The surface this nanobody covers on AclJ, a protein from Actinomycetes, combines a largely hydrophobic helical face, a loop carrying a phenylalanine, a neighbouring strand and a polar rim rich in arginine. All structures and binding effects described here are computed predictions, not experimental results.

AclJ sequence: MLLLEHAGRRTGRVRRAVLEVTDRPGPGRYVVVSGFGDRAQWFRNVTAEPRVRISVGTRRSAPATAHRVPRDRAAALFADYPRRHPRAWARLEPAVRAACGLGPGEPLAPHVPVVELVLDPR

Starting nanobody: QVQLQESGGGSVQAGGSLTLSCAASGYTDDIYLMGWFRQAPGKENEGVAAIFVDGGDTTYADSVKGRFTISRDNAKDTVYLRMNSLKPEDTAIYYCASFPDGFFGDGGEGYWGQGTQVTVSS

Folding the sequences together gives this model.
């Protein structure tokens, strides 16, 4: 679990989202998924202002930068998730499709953003 | 934890109308998406309609567009599904579900109601 602190660009207020870490590609790098598509407020806020703060592991409110994960890597992550969590995916897939307005068989990766949160250097 | 309480199911003739409601209770501060899902006998669970708590954006399955309307009471964590022009194909168990933002990683399933039967006779 990762706590994201991000700026509400309309209000200027700090907002918080609790995100599950889907992948850890290396030290200080955390991959999170906007599973309900590009309408998620945390995703829109980090797209507008990628400099954020994260709390994860022993790190508390540490500065980090958000990067959009390229489409090919996002697709690979989606291919792996149903295998790792088949019971959860049976419940999540219809919800993801409903939130994104997708029919059966439509590819998810183009419509479900994936973001890498990278701790800033000390 | 979130508890969901569905109501409004029942039997109706084709062409008729029903309104389902779903009240969320317990710790509801992190609900981001609420939706209606249905499962007909021998079929997979499908998303019917969803509403984003922030902003109120809605989505619909193609099979129900123009006939069903999802709405949310802004003062309460309650969503409604108004179903008009009902068809026998709409016969199913209808489930309400709620999901926190960014919960895609450790096999979280969201919160699901017990379901309410909708039966549409020809």
């Amino acid at each position: 679990m990762l706590l994201l602190e991000h700026a509400g660009r309309r209000t200027g207020r700090v907002r918080r989202a609790v995100l599950e870490v889907t992948d850890r590609p290396g030290p200080g790098r955390y991959v999170v998924v906007s599973g309900f598509g590009d309408r998620a407020q945390w995703f829109r806020n980090v797209t507008a202002e990628p400099r954020v703060r994260i709390s994860v592991g022993t790190r508390r409110s540490a500065p980090a930068t958000a990067h959009r994960v390229p489409r090919d890597r996002a697709a690979a992550l989606f291919a792996d998730y149903p295998r790792r969590h088949p019971r959860a995916w049976a419940r999540l897939e219809p919800a993801v499709r409903a939130a994104c307005g997708l029919g059966p068989g439509e590819p998810l990766a183009p419509h479900v953003p994936v973001v890498e949160l990278v701790l800033d250097p000390r | 934890q979130v508890q969901l309480q569905e109501s409004g199911g029942g039997s109706v003739q084709a062409g008729g109308s029903l309104t389902l409601s779903c009240a969320a209770s317990g710790y509801t501060d992190d609900i981001y998406l609420m939706g209606w899902f249905r499962q007909a006998p021998g079929k997979e669970n499908e998303g019917v309609a969803a509403i984003f708590v922030d902003g109120g954006d809605t989505t619909y399955a193609d099979s129900v567009k123009g006939r069903f309307t999802i709405s949310r009471d802004n003062a309460k964590d309650t969503v409604y599904l108004r179903m008009n022009s009902l068809k026998p194909e709409d016969t199913a168990i209808y489930y309400c579900a709620s999901f926190p933002d960014g919960f895609f990683g450790d096999g979280g399933e969201g919160y699901w109601g017990q379901g309410t039967q909708v039966t549409v006779s020809s």

Residues are numbered sequentially along each chain, not by an antibody scheme, and every mutation is in the nanobody.

## Gly102→Gln and Gly105→Thr

With Gly102→Gln and Gly105→Thr in CDR3, the mutant is a better predicted binder than the start and becomes the current lead. Position 102 loses its backbone hydrogen bond with target Glu20, while Thr105 settles against target Met1. Among other shifts, a salt bridge from binder Asp57 to target Arg39 replaces one from binder Asp54 to target Arg15. Neither mutation can take sole credit.

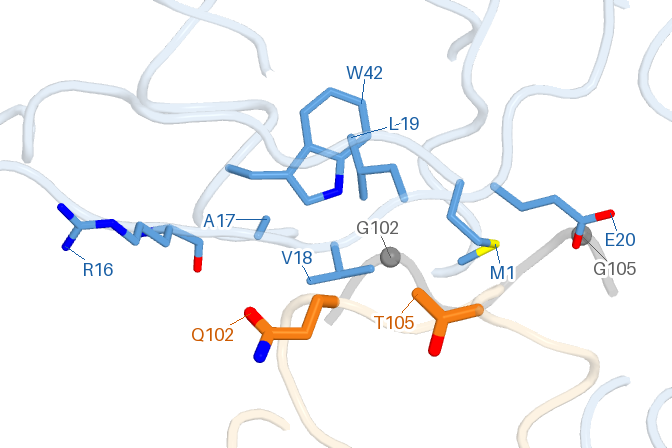
Gly102→Gln and Gly105→Thr near target Met1, Val18 and Glu20, with old side chains gray, new ones orange and target residues blue. The close-ups each come from a single predicted structure, whose polar contacts are dashed; some don't hold up in repeat predictions, and the text doesn't count them.

## Asp106→Tyr and Gly107→Leu

Asp106→Tyr with Gly107→Leu is expected to give a much weaker binder than the current lead. The original CDR3 residues only graze the target, around Glu20, Tyr81 and His85, yet the mutant cannot be placed reliably. Lost contacts hardly explain this; the loop may need glycine's flexibility or lack room for larger side chains.

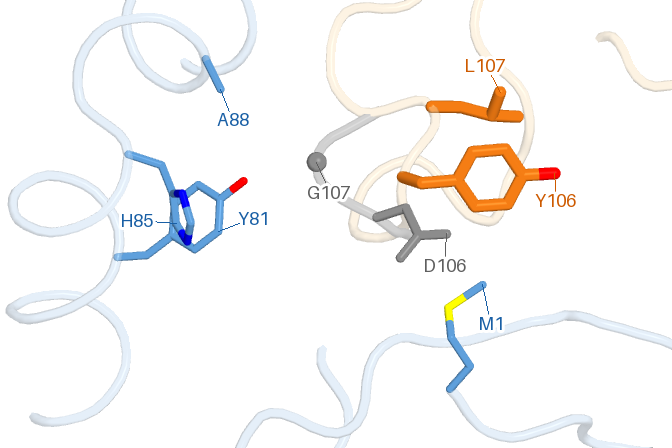
Asp106→Tyr and Gly107→Leu beside target Tyr81, His85 and Ala88.

## Phe52→Gly and Phe99→Leu

Combining Phe52→Gly in CDR2 with Phe99→Leu in CDR3 makes a far poorer predicted binder, with no dependable binding mode. In the lead, Phe52 rests on target Arg39 and Ala99, and Phe99 on target Phe36, Leu92 and Ala95. Removing both rings probably costs too much packing.

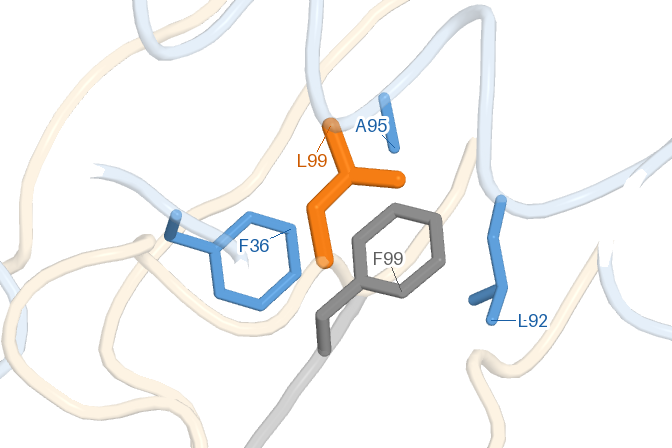
Phe99→Leu overlaid on the lead's pose, with target Phe36, Leu92 and Ala95.

## Phe99→Tyr and Phe104→Ile

The CDR3 mutant carrying Phe99→Tyr and Phe104→Ile is expected to be a much weaker binder, and its placement is uncertain. The lead's Phe104 nestles among target residues including Val33, Phe78, Tyr81 and Trp89. Branched isoleucine may fill that space poorly, while Tyr99 adds a hydroxyl to a nonpolar patch. Either could be responsible.

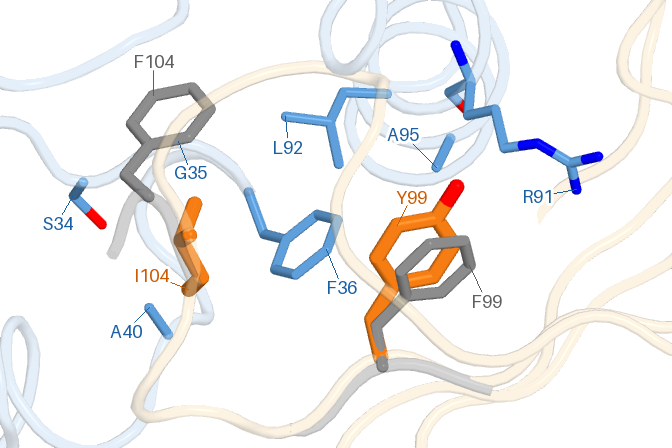
Phe99→Tyr and Phe104→Ile overlaid on the lead's pose, near target Gly35, Phe36 and Leu92.

## Phe52→Pro

Phe52→Pro alone yields a far poorer predicted binder. No convincing complex emerges to replace the ring's contacts with target Arg39 and Ala99. Proline offers less surface and constrains the backbone, so both packing and CDR2 shape may suffer.

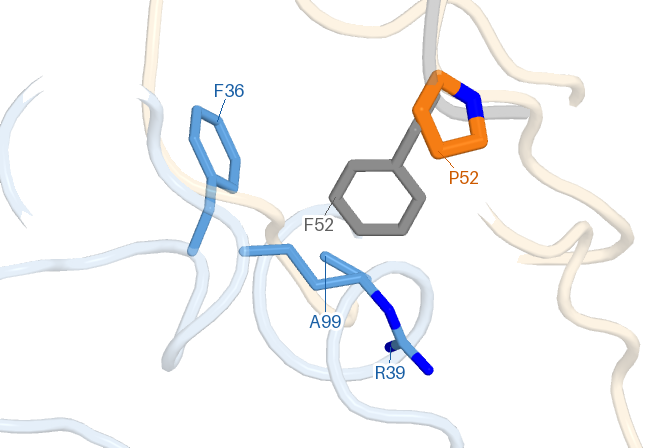
Phe52→Pro overlaid on the lead's pose, with target Phe36, Arg39 and Ala99.

## Tyr32→Met

In CDR1, Tyr32→Met is expected to make a stronger binder and joins the current lead. Methionine keeps tyrosine's contacts with target Phe36 and Ala40 but gives up hydrogen bonds to the backbone of target Arg39 and Ala40. A flexible nonpolar fit seems to matter more here than those bonds.

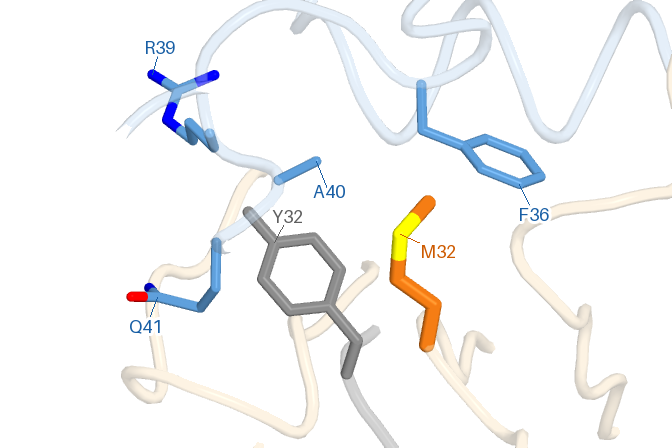
Tyr32→Met beside target Phe36, Arg39, Ala40 and Gln41.

## Phe104→Leu and Glu109→Leu

Together, Phe104→Leu and Glu109→Leu in CDR3 produce a much poorer predicted binder with no reliable pose. The lead's Phe104 sits in the hydrophobic pocket around target Phe78 and Trp89, while Glu109 touches target Ala88 and forms a salt bridge with Arg91. Leucine supplies neither the ring nor the charge.

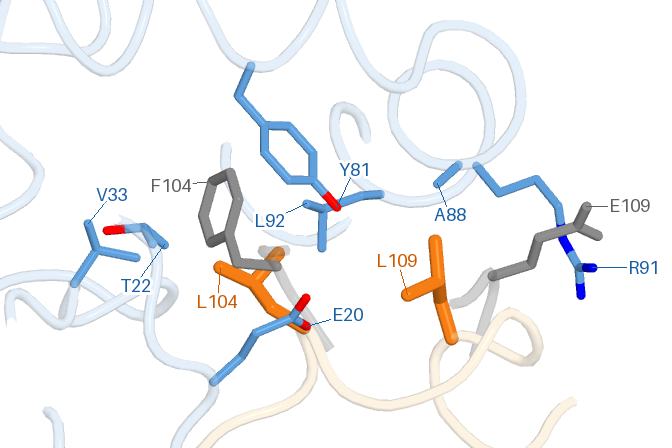
Phe104→Leu and Glu109→Leu with target Val33, Tyr81, Ala88 and Arg91.

## Asp57→Asn and Gln102→Trp

Asp57→Asn in CDR2 plus Gln102→Trp in CDR3 is expected to give a far weaker binder, whose position is unresolved. Asparagine lacks the charge behind Asp57's salt bridge, now with target Arg44. Tryptophan may also crowd the spot where Gln102 meets target Met1, and the two effects cannot be separated.

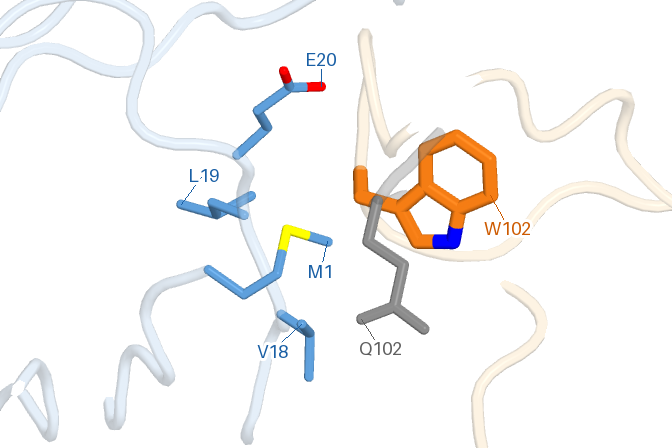
Gln102→Trp near target Met1, Val18, Leu19 and Glu20.

## Phe104→Leu

On its own, Phe104→Leu makes a poorer predicted binder. Phenylalanine reaches target Val33, Leu77, Phe78, Tyr81 and Trp89, among others, whereas leucine lies against just Glu20 and Tyr81, apparently leaving the pocket underfilled. The drop is smaller than when Glu109→Leu accompanies it, suggesting that Glu109 contributes too.

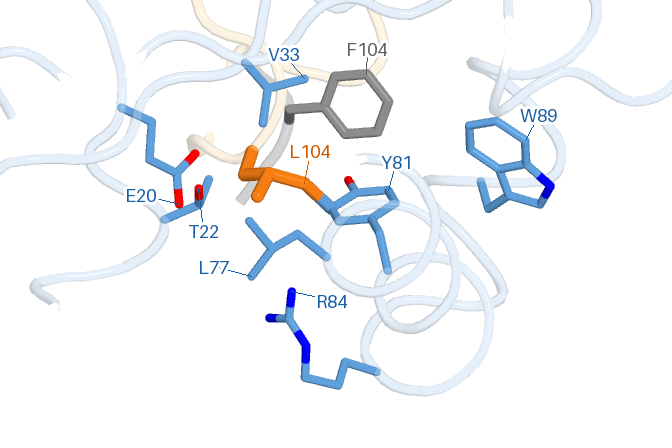
Phe104→Leu among target Glu20, Val33, Leu77, Tyr81 and Trp89.

## Leu33→Ser

The CDR1 mutant Leu33→Ser is expected to be a much weaker binder and finds no trustworthy pose. Leu33 lies against target Phe36 and Ala99, and a small polar serine probably cannot cover that greasy surface.

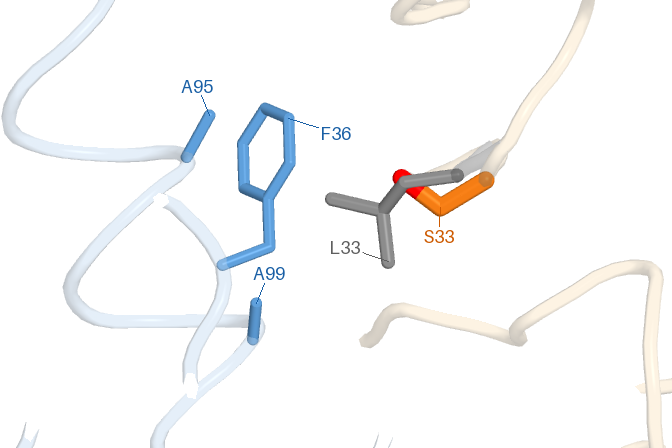
Leu33→Ser overlaid on the lead's pose, with target Phe36, Ala95 and Ala99.

## Asp54→Ala and Gly55→Tyr

Asp54→Ala and Gly55→Tyr in CDR2 give a better predicted binder, and both enter the current lead. Ala54 still touches target Gln41 but loses the salt bridge to Arg15 that Asp54 makes in the preceding lead. Where Gly55 only brushes the target, Tyr55 leans on Arg44 and hydrogen-bonds to Asn45. These gains on the rim may outweigh the loss, though neither mutation is tested alone.

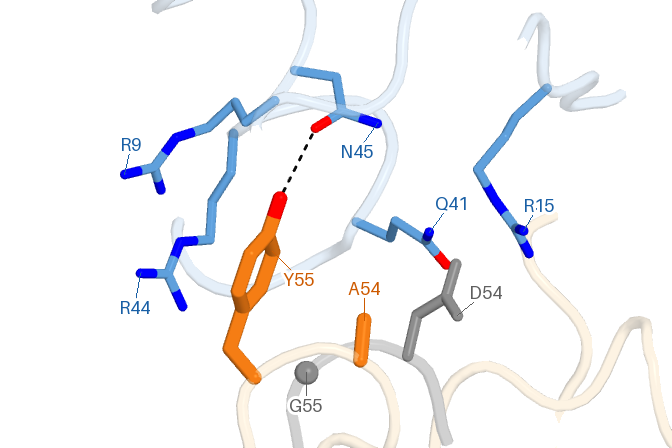
Asp54→Ala and Gly55→Tyr with target Arg9, Arg15, Gln41, Arg44 and Asn45.

## Asp57→Gln and Asp101→Tyr

With Asp57→Gln and Asp101→Tyr, the nanobody is expected to be a far weaker binder. Gln57 loses the salt bridge to target Arg44. In CDR3, Asp101 fits against target Ala17, Gln41 and Trp42 and hydrogen-bonds to the Trp42 backbone, whereas Tyr101 merely skims Val18 and Leu19. Binder Tyr55 also loses its rim contacts, so the wider polar network appears disrupted.

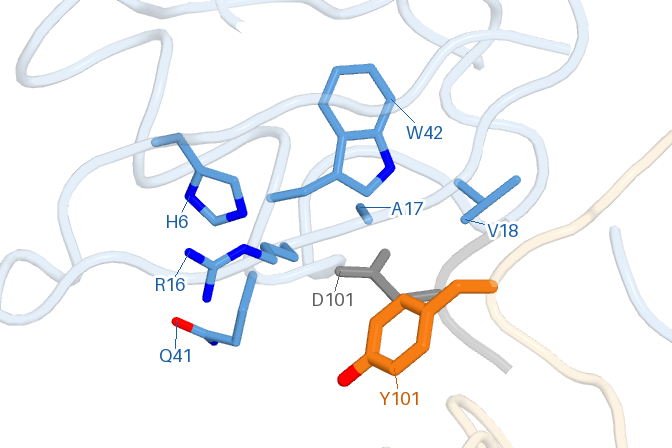
Asp101→Tyr near target His6, Ala17, Gln41 and Trp42.

## Thr59→Glu and Gln102→Met

Pairing Thr59→Glu in CDR2 with Gln102→Met gives a much poorer predicted binder that cannot be positioned with confidence. In the lead, Thr59 hydrogen-bonds to the backbone of target Ala98, and Gln102 touches target Val18. Glutamate cannot donate a hydrogen bond as threonine does, which may matter, but methionine could share the blame.

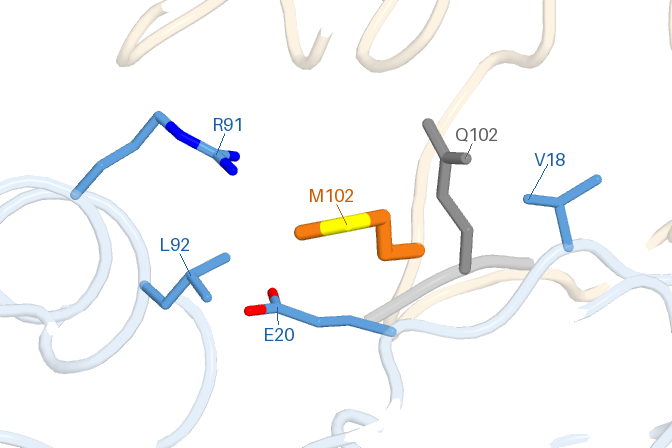
Gln102→Met with target Val18, Glu20, Arg91 and Leu92.

## Phe99→Tyr

Phe99→Tyr by itself is expected to make a much weaker binder. Tyrosine retains the packing against target Phe36, Leu92 and Ala95 and adds a hydrogen bond to the Arg91 backbone, so the contacts do not explain the result. One possibility is that burying the hydroxyl costs more than the bond repays.

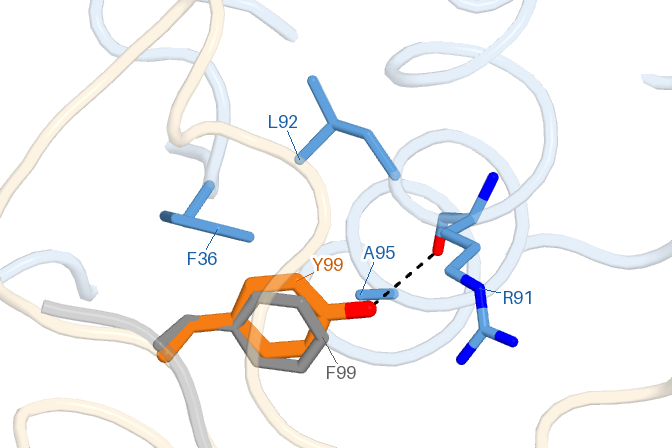
Phe99→Tyr beside target Phe36, Arg91, Leu92 and Ala95.

## Gln102→Gly

The reversion Gln102→Gly is a better predicted binder and becomes the current lead. Glutamine presses on target Val18, while glycine lightly brushes that strand, Phe36 and Trp42. Binder Met32 gains contact with target Gln41, and binder Phe104 loses target Tyr81. Glycine may let CDR3 settle more comfortably, which hints that the first mutant's gain owes more to Thr105.

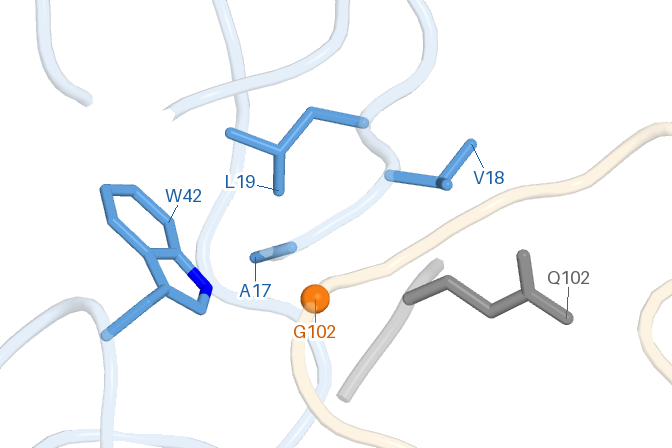
Gln102→Gly near target Ala17, Val18, Leu19 and Trp42.

## Asp101→Tyr and Gly102→Gln

Asp101→Tyr with Gly102→Gln is expected to give a far weaker binder, with no reliable placement. It removes the aspartate that hydrogen-bonds to target His6 and the Trp42 backbone, and restores the less favored glutamine. Both mutants containing Tyr101 fare badly, though neither isolates it.

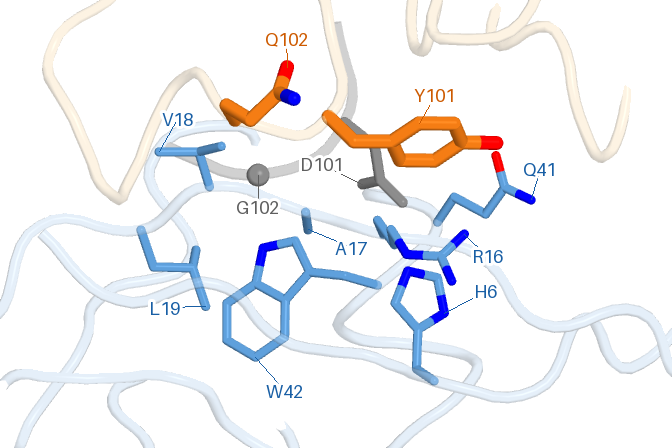
Asp101→Tyr and Gly102→Gln overlaid on the lead's pose, near target His6, Val18 and Trp42.

## What the predictions favor

The best design carries Tyr32→Met, Asp54→Ala, Gly55→Tyr and Gly105→Thr, and is a far better predicted binder than the start.

Final nanobody: QVQLQESGGGSVQAGGSLTLSCAASGYTDDIMLMGWFRQAPGKENEGVAAIFVAYGDTTYADSVKGRFTISRDNAKDTVYLRMNSLKPEDTAIYYCASFPDGFFTDGGEGYWGQGTQVTVSS

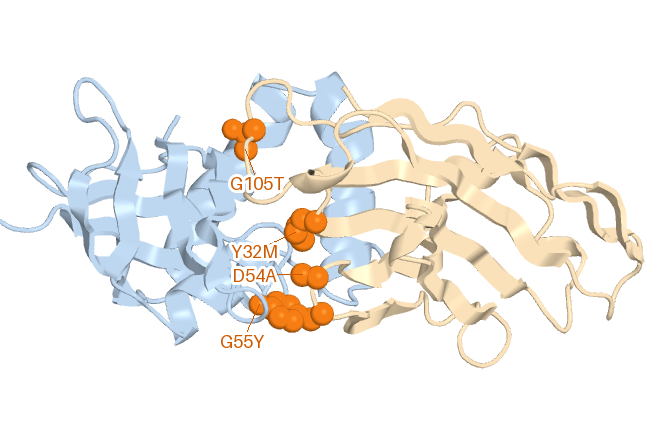
The final complex, with AclJ pale blue, the nanobody pale orange and side chains that differ from the start as orange spheres.

The predictions favor a nonpolar core around target Phe36, built from binder Met32, Leu33, Phe99 and Phe103, with Phe52 alongside. Phenylalanine is also preferred over leucine at binder position 104, although it ends up against target Met1 and Val18, so its role in the pocket is uncertain.

Around that core, the favored design matches the target's polar groups. Binder Asp57 and Glu109 pair with target Arg44 and Arg91, binder Tyr55 hydrogen-bonds to target Arg9 and Asn45, Asp101 to target His6 and Trp42, and Thr105 to target Glu20. Support for these choices comes from double mutants and is less direct.

The predictions favor glycine at binder position 102 and argue against serine at 33, proline at 52, a hydroxyl on the ring at 99, and probably bulky replacements at 101, 106 and 107. An extra modelled hydrogen bond is not enough to justify disturbing the nonpolar core.